Substitutions in an antibody Fv against an Enterococcus tautomerase-like protein

The target is a 4-oxalocrotonate tautomerase-like domain-containing protein from Enterococcus, possibly a single domain of it: MPHVSVKLYPGRSKEVKQAFAEKLQDFVVQELGCEPNVVSVSFKEIDAEKWKDVIVDEIAGEETYIDADF

The starting Fv, heavy and light variable domains: VH: QVQLVQSGGEVKKPGASVKVSCKASGYTFTSYYISWVRQAPGQGLEWMGWINANSGYTNYEQKFQGRVTMTTDTSTGTAYMELRSLTSDDTAVYYCARNHYDEETGMLNFALAVWGQGTTVTVSS VL: DIQLTQSPDSLAVSLGERATINCKSSQSLVLSANGYNQLAWYQQKPGQPPKLLIYWGSTRASGVPDRFSGSGSGTDFTLTISSLQAEDVAVYYCQQYGSPPYTFGGGTKVDIK

The two are predicted to dock like this:
Amino acid sequence: MPHVSVKLYPGRSKEVKQAFAEKLQDFVVQELGCEPNVVSVSFKEIDAEKWKDVIVDEIAGEETYIDADF
Amino acid sequence: QVQLVQSGGEVKKPGASVKVSCKASGYTFTSYYISWVRQAPGQGLEWMGWINANSGYTNYEQKFQGRVTMTTDTSTGTAYMELRSLTSDDTAVYYCARNHYDEETGMLNFALAVWGQGTTVTVSS
Amino acid sequence: DIQLTQSPDSLAVSLGERATINCKSSQSLVLSANGYNQLAWYQQKPGQPPKLLIYWGSTRASGVPDRFSGSGSGTDFTLTISSLQAEDVAVYYCQQYGSPPYTFGGGTKVDIK
């Protein structure tokens, strides 16, 4: 039952996000071997001026495997 | 019983299109991928692409990009492959195949576990 | 794209003897996420669709006789038929599914000597 929650800046179209979500579903199936129908993908758009505060709060207490330089 | 049943053989002229159907039964159609593989007379197997039956998203081999369209109808559990602008080089048997589920691990993989019987497409002038 | 090279192109083996088919990949087929080799073997008899024999490089598909075994890892893989039977006369193909396009090897025709 993997869920992929993507945070990104606003500006990309629904069509771009839909295509990206479909590729993410296929990648999760390829790598983890789960059925495609149990993979969900959601997007949350976060304004650049709020990015640091929102992301730091959301990942607090999570194990981060890849850090960004922001 | 898991089964893929394909539409019958076709004879086409160069420049025409062909659409092959692949009716799935015995499993949850939207839980798997359908690949299309072709085989020219006396030749080996050639992977054409797959379609995700859950999302409808496709991945085509580059030589077919722009000429092939793979679709599904989830209400009937049927996959389709349409190949356009046919030439004599497209004469082949066309197979649909479903990917594999490993019961011991509960994991899917992209080995092709279930195959349709094949559809012969002959392109001649 | 990942290229697969099968050898030999054909072989003739006496009934009851061992047949050995090799498949070499241009890139490693080990999926780092799970450690499995993304390599399958198929048998194809005349007029029939291919039949899955081996997946993950060495795992026998359900219903496949014990005389078929897969071995190897990474780039070098082998299909072995330990005691060839008359019904094993076929063409054998390897296929990688580590990275699209999911390419096949050129095939190996196995005949009885």

The site is a helical stretch of the target from E22 to L32 and the following loop, G33 to N37. Antibody residues carry H: or L: and are numbered sequentially along each chain, while target residues have no prefix. All structures and binding changes here are computed, and none is confirmed by measurement.

At the start, H:Y33, H:W50 and H:N52 gather around D26, while H:N54 reaches Q25 and the loop. CDR-H3 covers V29, Q30, G33 and E35, and the light chain meets Q30 and E31. Each trial is compared with the parent sequence, meaning the best design up to that point.

Trial 1, H:N54V + H:M107F, scores below the parent sequence. H:N54 hydrogen-bonds to Q25 and rests against P36 and N37, and H:M107 lies over G33. Valine cannot make that side-chain bond, and phenylalanine is bulkier and stiffer than methionine. The variant cannot be placed reliably on the target, and either substitution could be responsible.

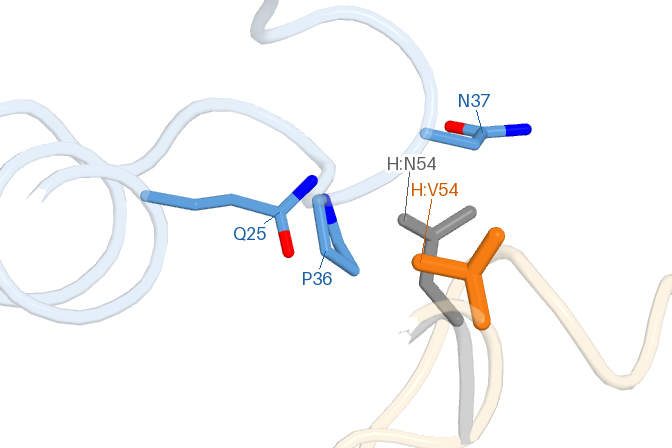
H:N54V beside Q25, P36 and N37, with the old side chain in gray, the new one in orange and target residues in blue. Each close-up shows one of several predicted models, with close polar atoms joined by dashes; the text follows the consensus of the predictions, so the two can differ.

In trial 2, H:T30I + H:N52I, predicted affinity falls sharply. H:T30 only grazes P36 and N37, but H:N52 hydrogen-bonds to Q25 and D26. Isoleucine offers those polar groups no partner, which is a plausible cause, although the binding geometry is uncertain and the pair is not separated.

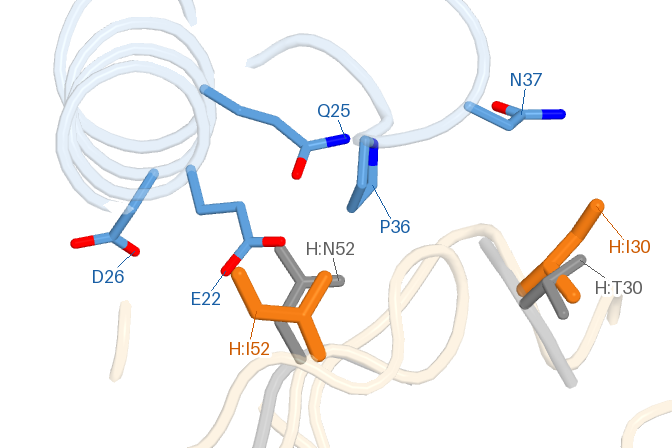
H:N52I and H:T30I with E22, Q25, D26, P36 and N37.

Trial 3, H:G106E, scores level with the parent sequence. Glycine and glutamate both make only glancing contact with G33, so this CDR-H3 position seems to accept a charged side chain without using it.

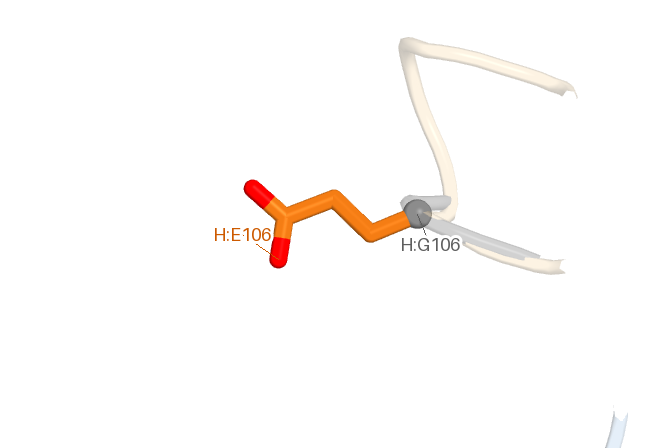
H:G106E, with no target residue near enough to be drawn.

With trial 4, H:F110I + L:Q38M, the modelled interaction gets much weaker. H:F110 covers V29 and Q30 on the helix, whereas L:Q38 hardly reaches Q30. Isoleucine is still hydrophobic but lacks the broad face of a ring, so lost coverage may be the problem. No dependable pose is available to check this or to clear L:Q38M.

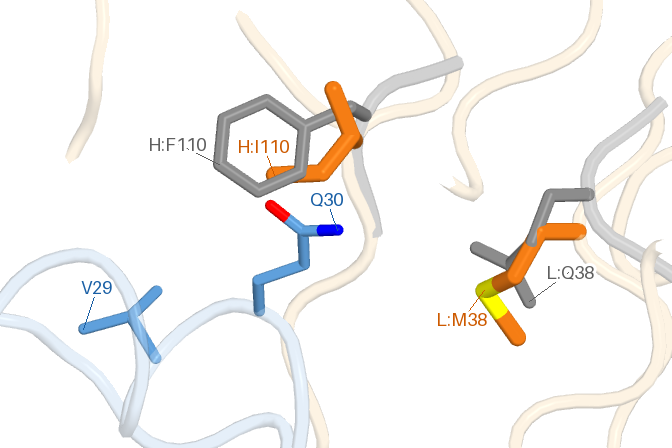
H:F110I and L:Q38M beside V29 and Q30.

Trial 5, H:Y33S + H:Y57F, is far less likely to bind, by the model. H:Y33 hydrogen-bonds to D26 and lays its ring against D26 and V29, while H:Y57 leans on E22 and K23. Serine is probably too short to do the work of H:Y33, whereas phenylalanine removes only a hydroxyl. That points toward position 33, but the substitutions come together and the new contacts are unresolved.

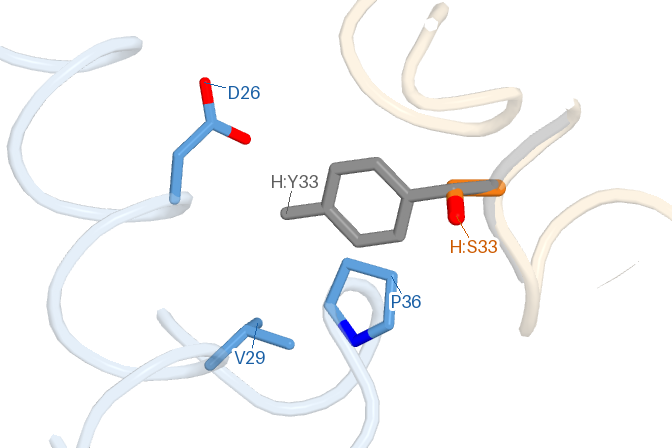
H:Y33S with D26, V29 and P36, the variant overlaid on the parent's pose.

Trial 6, H:S55D, is computed to be strongly unfavorable. The serine sits just within reach of E22 and Q25, and the variant has no trustworthy pose. A larger side chain may fit poorly here, and aspartate also brings negative charge toward E22.

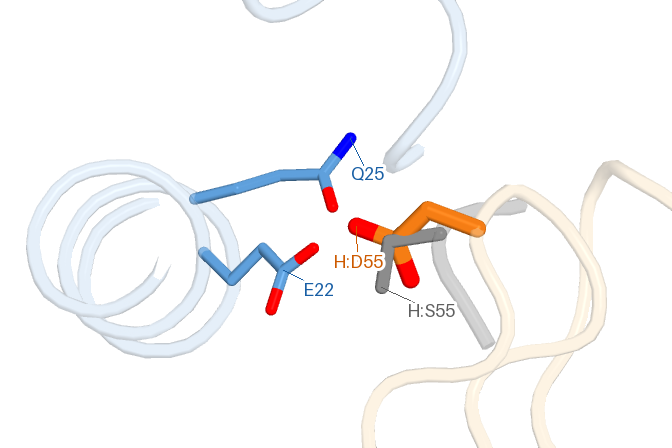
H:S55D near E22 and Q25, the variant overlaid on the parent's pose.

In trial 7, H:S55R + L:L31N, predicted affinity falls. Arginine could in principle pair with E22, but it is much longer than serine, and asparagine replaces a leucine that rests against E31. With the pose unsettled, all that can be said is that positive charge at 55 does not pay off in this combination.

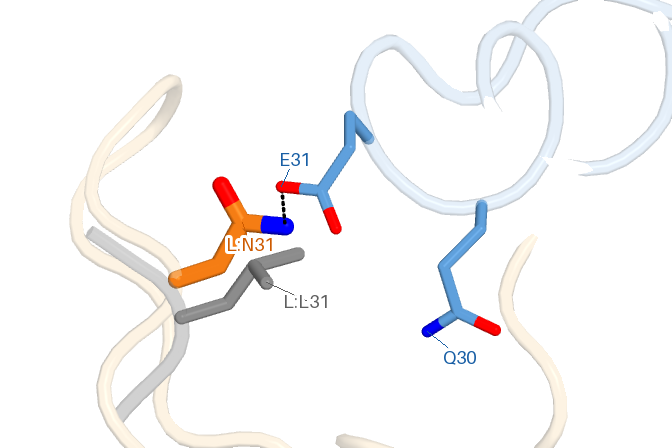
L:L31N beside Q30 and E31.

Trial 8, H:S55Y + L:Y97T, scores below the parent sequence. L:Y97 has a backbone hydrogen bond to Q30, which threonine could in principle keep, but the variant's placement is unreliable. Every replacement of H:S55 is larger than serine, consistent with limited room, though only aspartate is tested alone.

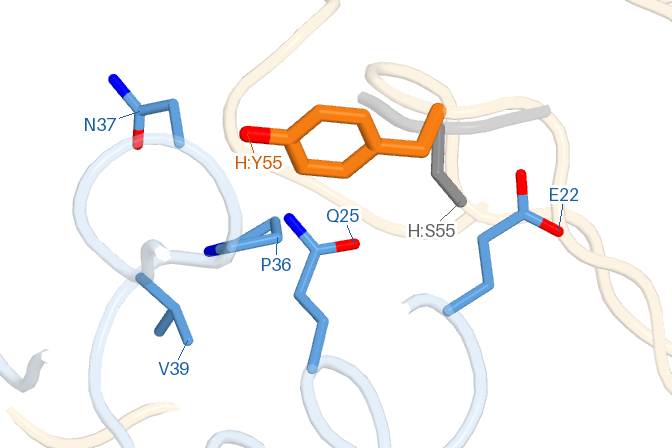
H:S55Y with E22, Q25, P36, N37 and V39, the variant overlaid on the parent's pose.

With trial 9, H:Y57S, the modelled interaction gets much stronger. The tyrosine's contact with E22 and K23 gives way to a hydrogen bond from serine to D26, and neighboring H:S55 settles against E22. A short hydroxyl side chain apparently suits this acidic face better than a ring, perhaps also letting CDR-H2 sit closer. This becomes the parent sequence.

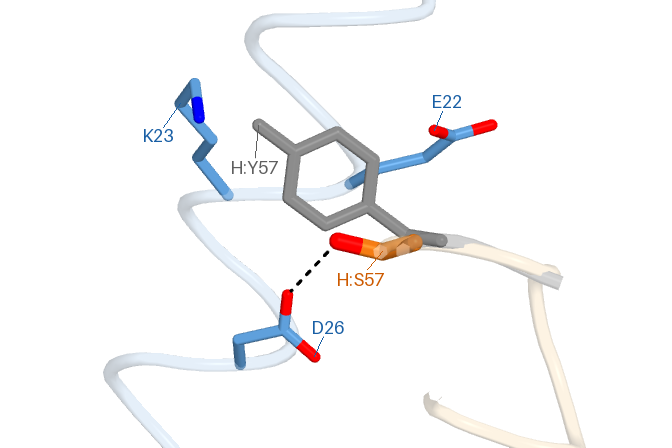
H:Y57S with E22, K23 and D26.

Trial 10, H:N52Q, is computed to be unfavorable. Glutamine keeps the amide but touches P36 instead of hydrogen-bonding to Q25 and D26. H:N54 also loses its bond to Q25 and its contact with P36 and N37. One extra methylene seems enough to disturb this part of CDR-H2, so position 52 appears to need the right length as well as polarity.

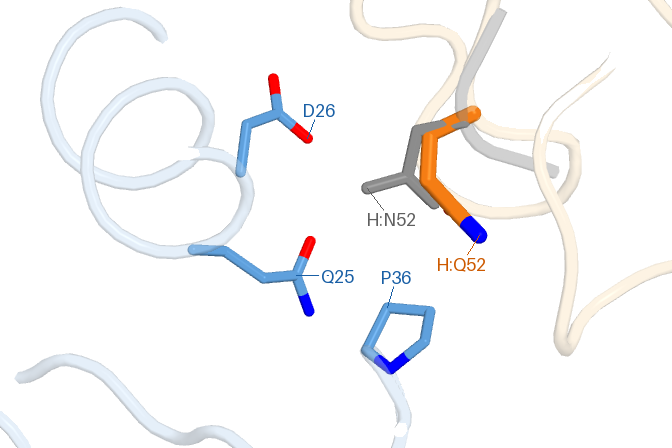
H:N52Q with Q25, D26 and P36.

Trial 11, H:G106S + L:L31T, leaves predicted affinity about the same. Serine skims G33 as glycine does, and threonine gives up most of the leucine's contact with E31. The L:Y97 backbone bond to Q30, absent from the current parent sequence, reappears. Either the effects offset each other or these contacts matter little.

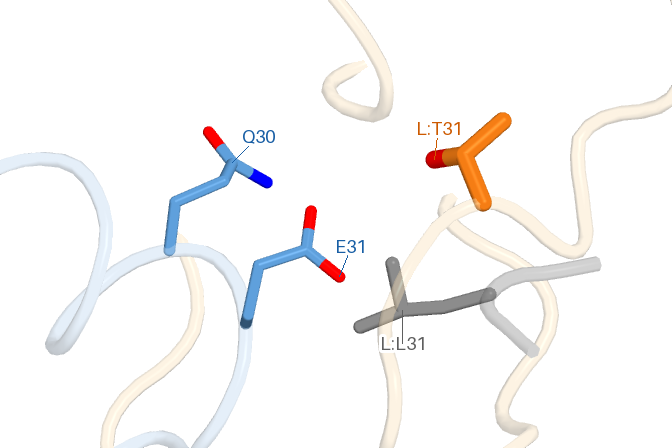
L:L31T beside Q30 and E31.

Trial 12, H:S31T + H:Y32V, also scores about even. Threonine turns a faint contact with the target loop into a firmer one with N37, while valine, like tyrosine, only brushes P36. H:Y33 picks up P36, H:Y101 picks up E35, and H:L108 trades E35 for V29. Additional contacts evidently do not guarantee a predicted gain.

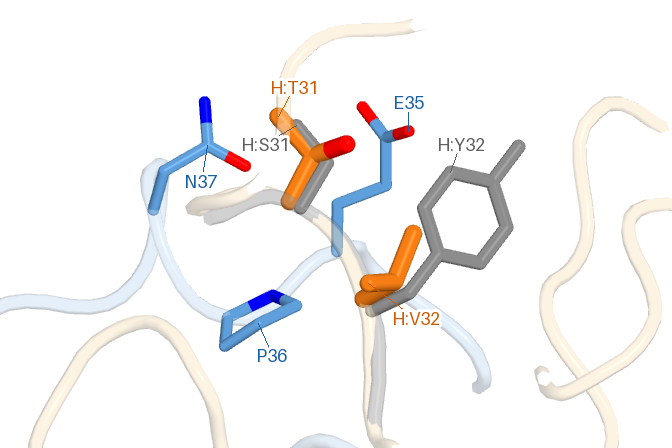
H:S31T and H:Y32V with E35, P36 and N37.

Trial 13, H:M107W, is less likely to bind, by the model. Methionine touches L32 and G33 only lightly in the parent sequence. Tryptophan presses against both, but L:A33 loses its contact with E31. A large ring may hold the light chain away from the helix, a reading compatible with the phenylalanine in trial 1.

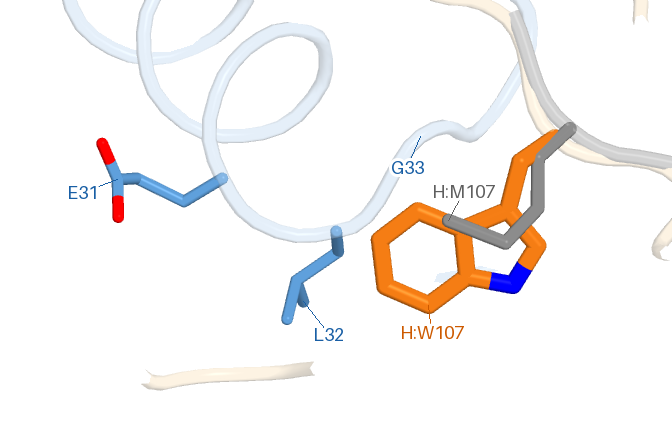
H:M107W with E31, L32 and G33.

In trial 14, H:Y32H + H:G106E, predicted affinity rises. Both positions remain marginal, 32 near P36 and 106 near G33, so their own contacts do not explain it. Elsewhere H:S31 meets E35, H:Y33 meets P36, and H:S57 takes over E22 from H:S55, while L:Y102 loses its hydrogen bond to Q30. H:G106E alone is neutral in trial 3, which hints at the histidine, but that test uses a different parent sequence. Both substitutions are carried forward.

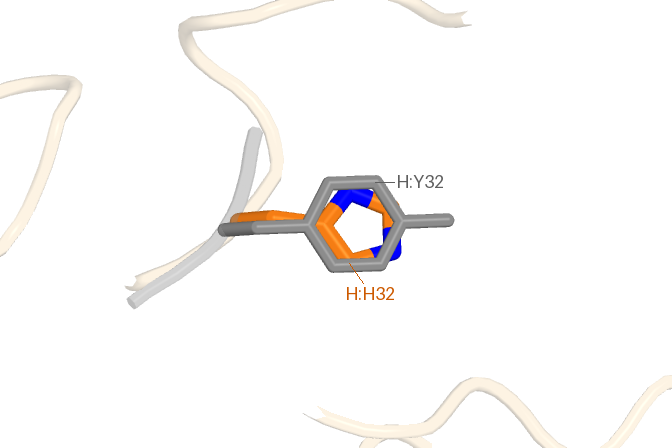
H:Y32H, with no target residue near enough to be drawn.

Trial 15, H:T30A + H:S57P, scores far below the parent sequence. Alanine keeps the slight contact with P36 and N37. Proline still touches E22 but loses the hydrogen bond to D26, and a new bond from H:S55 to Q25 does not make up the difference. Proline has no hydroxyl and constrains the backbone, so position 57 is the likelier cause, though H:T30A is not excluded.

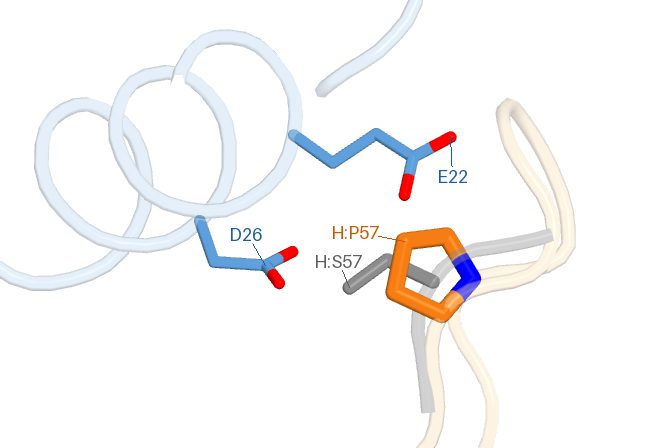
H:S57P beside E22 and D26.

With trial 16, H:N99G + H:L108I, the modelled interaction gets stronger. Isoleucine keeps the leucine's backbone-to-backbone hydrogen bond with G33 and its contact with C34 and E35, and adds V29. H:S55 also returns to E22. Neither residue at 99 has a lasting target contact, so any effect there is presumably through the shape of CDR-H3. Better hydrophobic fit at 108 is plausible, but the credit belongs to the pair, and both are kept.

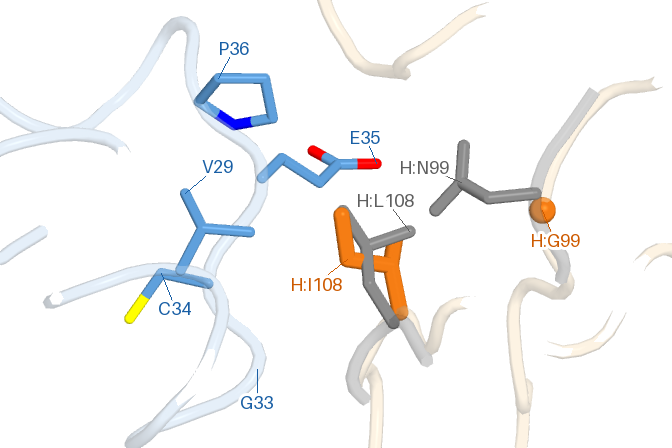
H:L108I and H:N99G with V29, G33, C34, E35 and P36.

The best design overall is that of trial 16, carrying H:Y32H + H:Y57S + H:N99G + H:G106E + H:L108I. It scores far above the starting Fv, and its interface is predicted with confidence.

Final sequence: VH: QVQLVQSGGEVKKPGASVKVSCKASGYTFTSHYISWVRQAPGQGLEWMGWINANSGSTNYEQKFQGRVTMTTDTSTGTAYMELRSLTSDDTAVYYCARGHYDEETEMINFALAVWGQGTTVTVSS VL: DIQLTQSPDSLAVSLGERATINCKSSQSLVLSANGYNQLAWYQQKPGQPPKLLIYWGSTRASGVPDRFSGSGSGTDFTLTISSLQAEDVAVYYCQQYGSPPYTFGGGTKVDIK

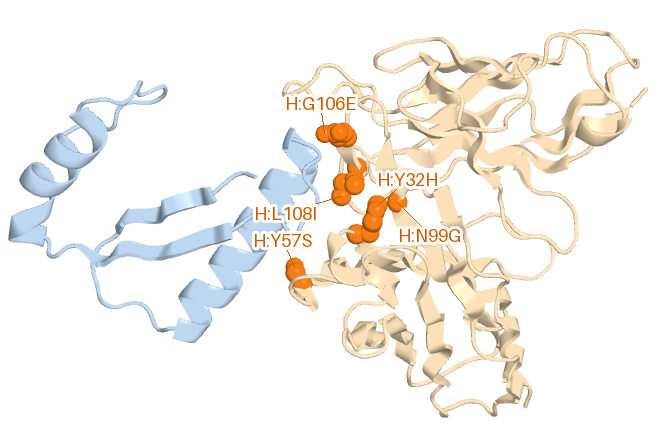
The whole final complex, with the target in pale blue, the antibody in pale orange and side chains that differ from the start as orange spheres.

For this target, the predictions favor precisely placed hydrogen-bonding groups around Q25 and D26. The clearest evidence is for asparagine at H:52 and serine at H:57. The tyrosine at H:33, tested only in a pair, and the asparagine at H:54, likewise, complete that network, with the untested H:W50 against D26. Beside it, the predictions favor hydrophobic cover for V29, Q30 and the start of the loop, supplied by phenylalanine at H:110 and isoleucine at H:108, whose backbone pairs with G33. H:106 and the light-chain contact with E31 look more forgiving.

The predictions disfavor lengthening H:52, enlarging H:55 (especially to aspartate), putting tyrosine or proline at H:57, and placing a bulky ring at H:107. Added contact is best judged by whether it leaves the neighboring interactions in place.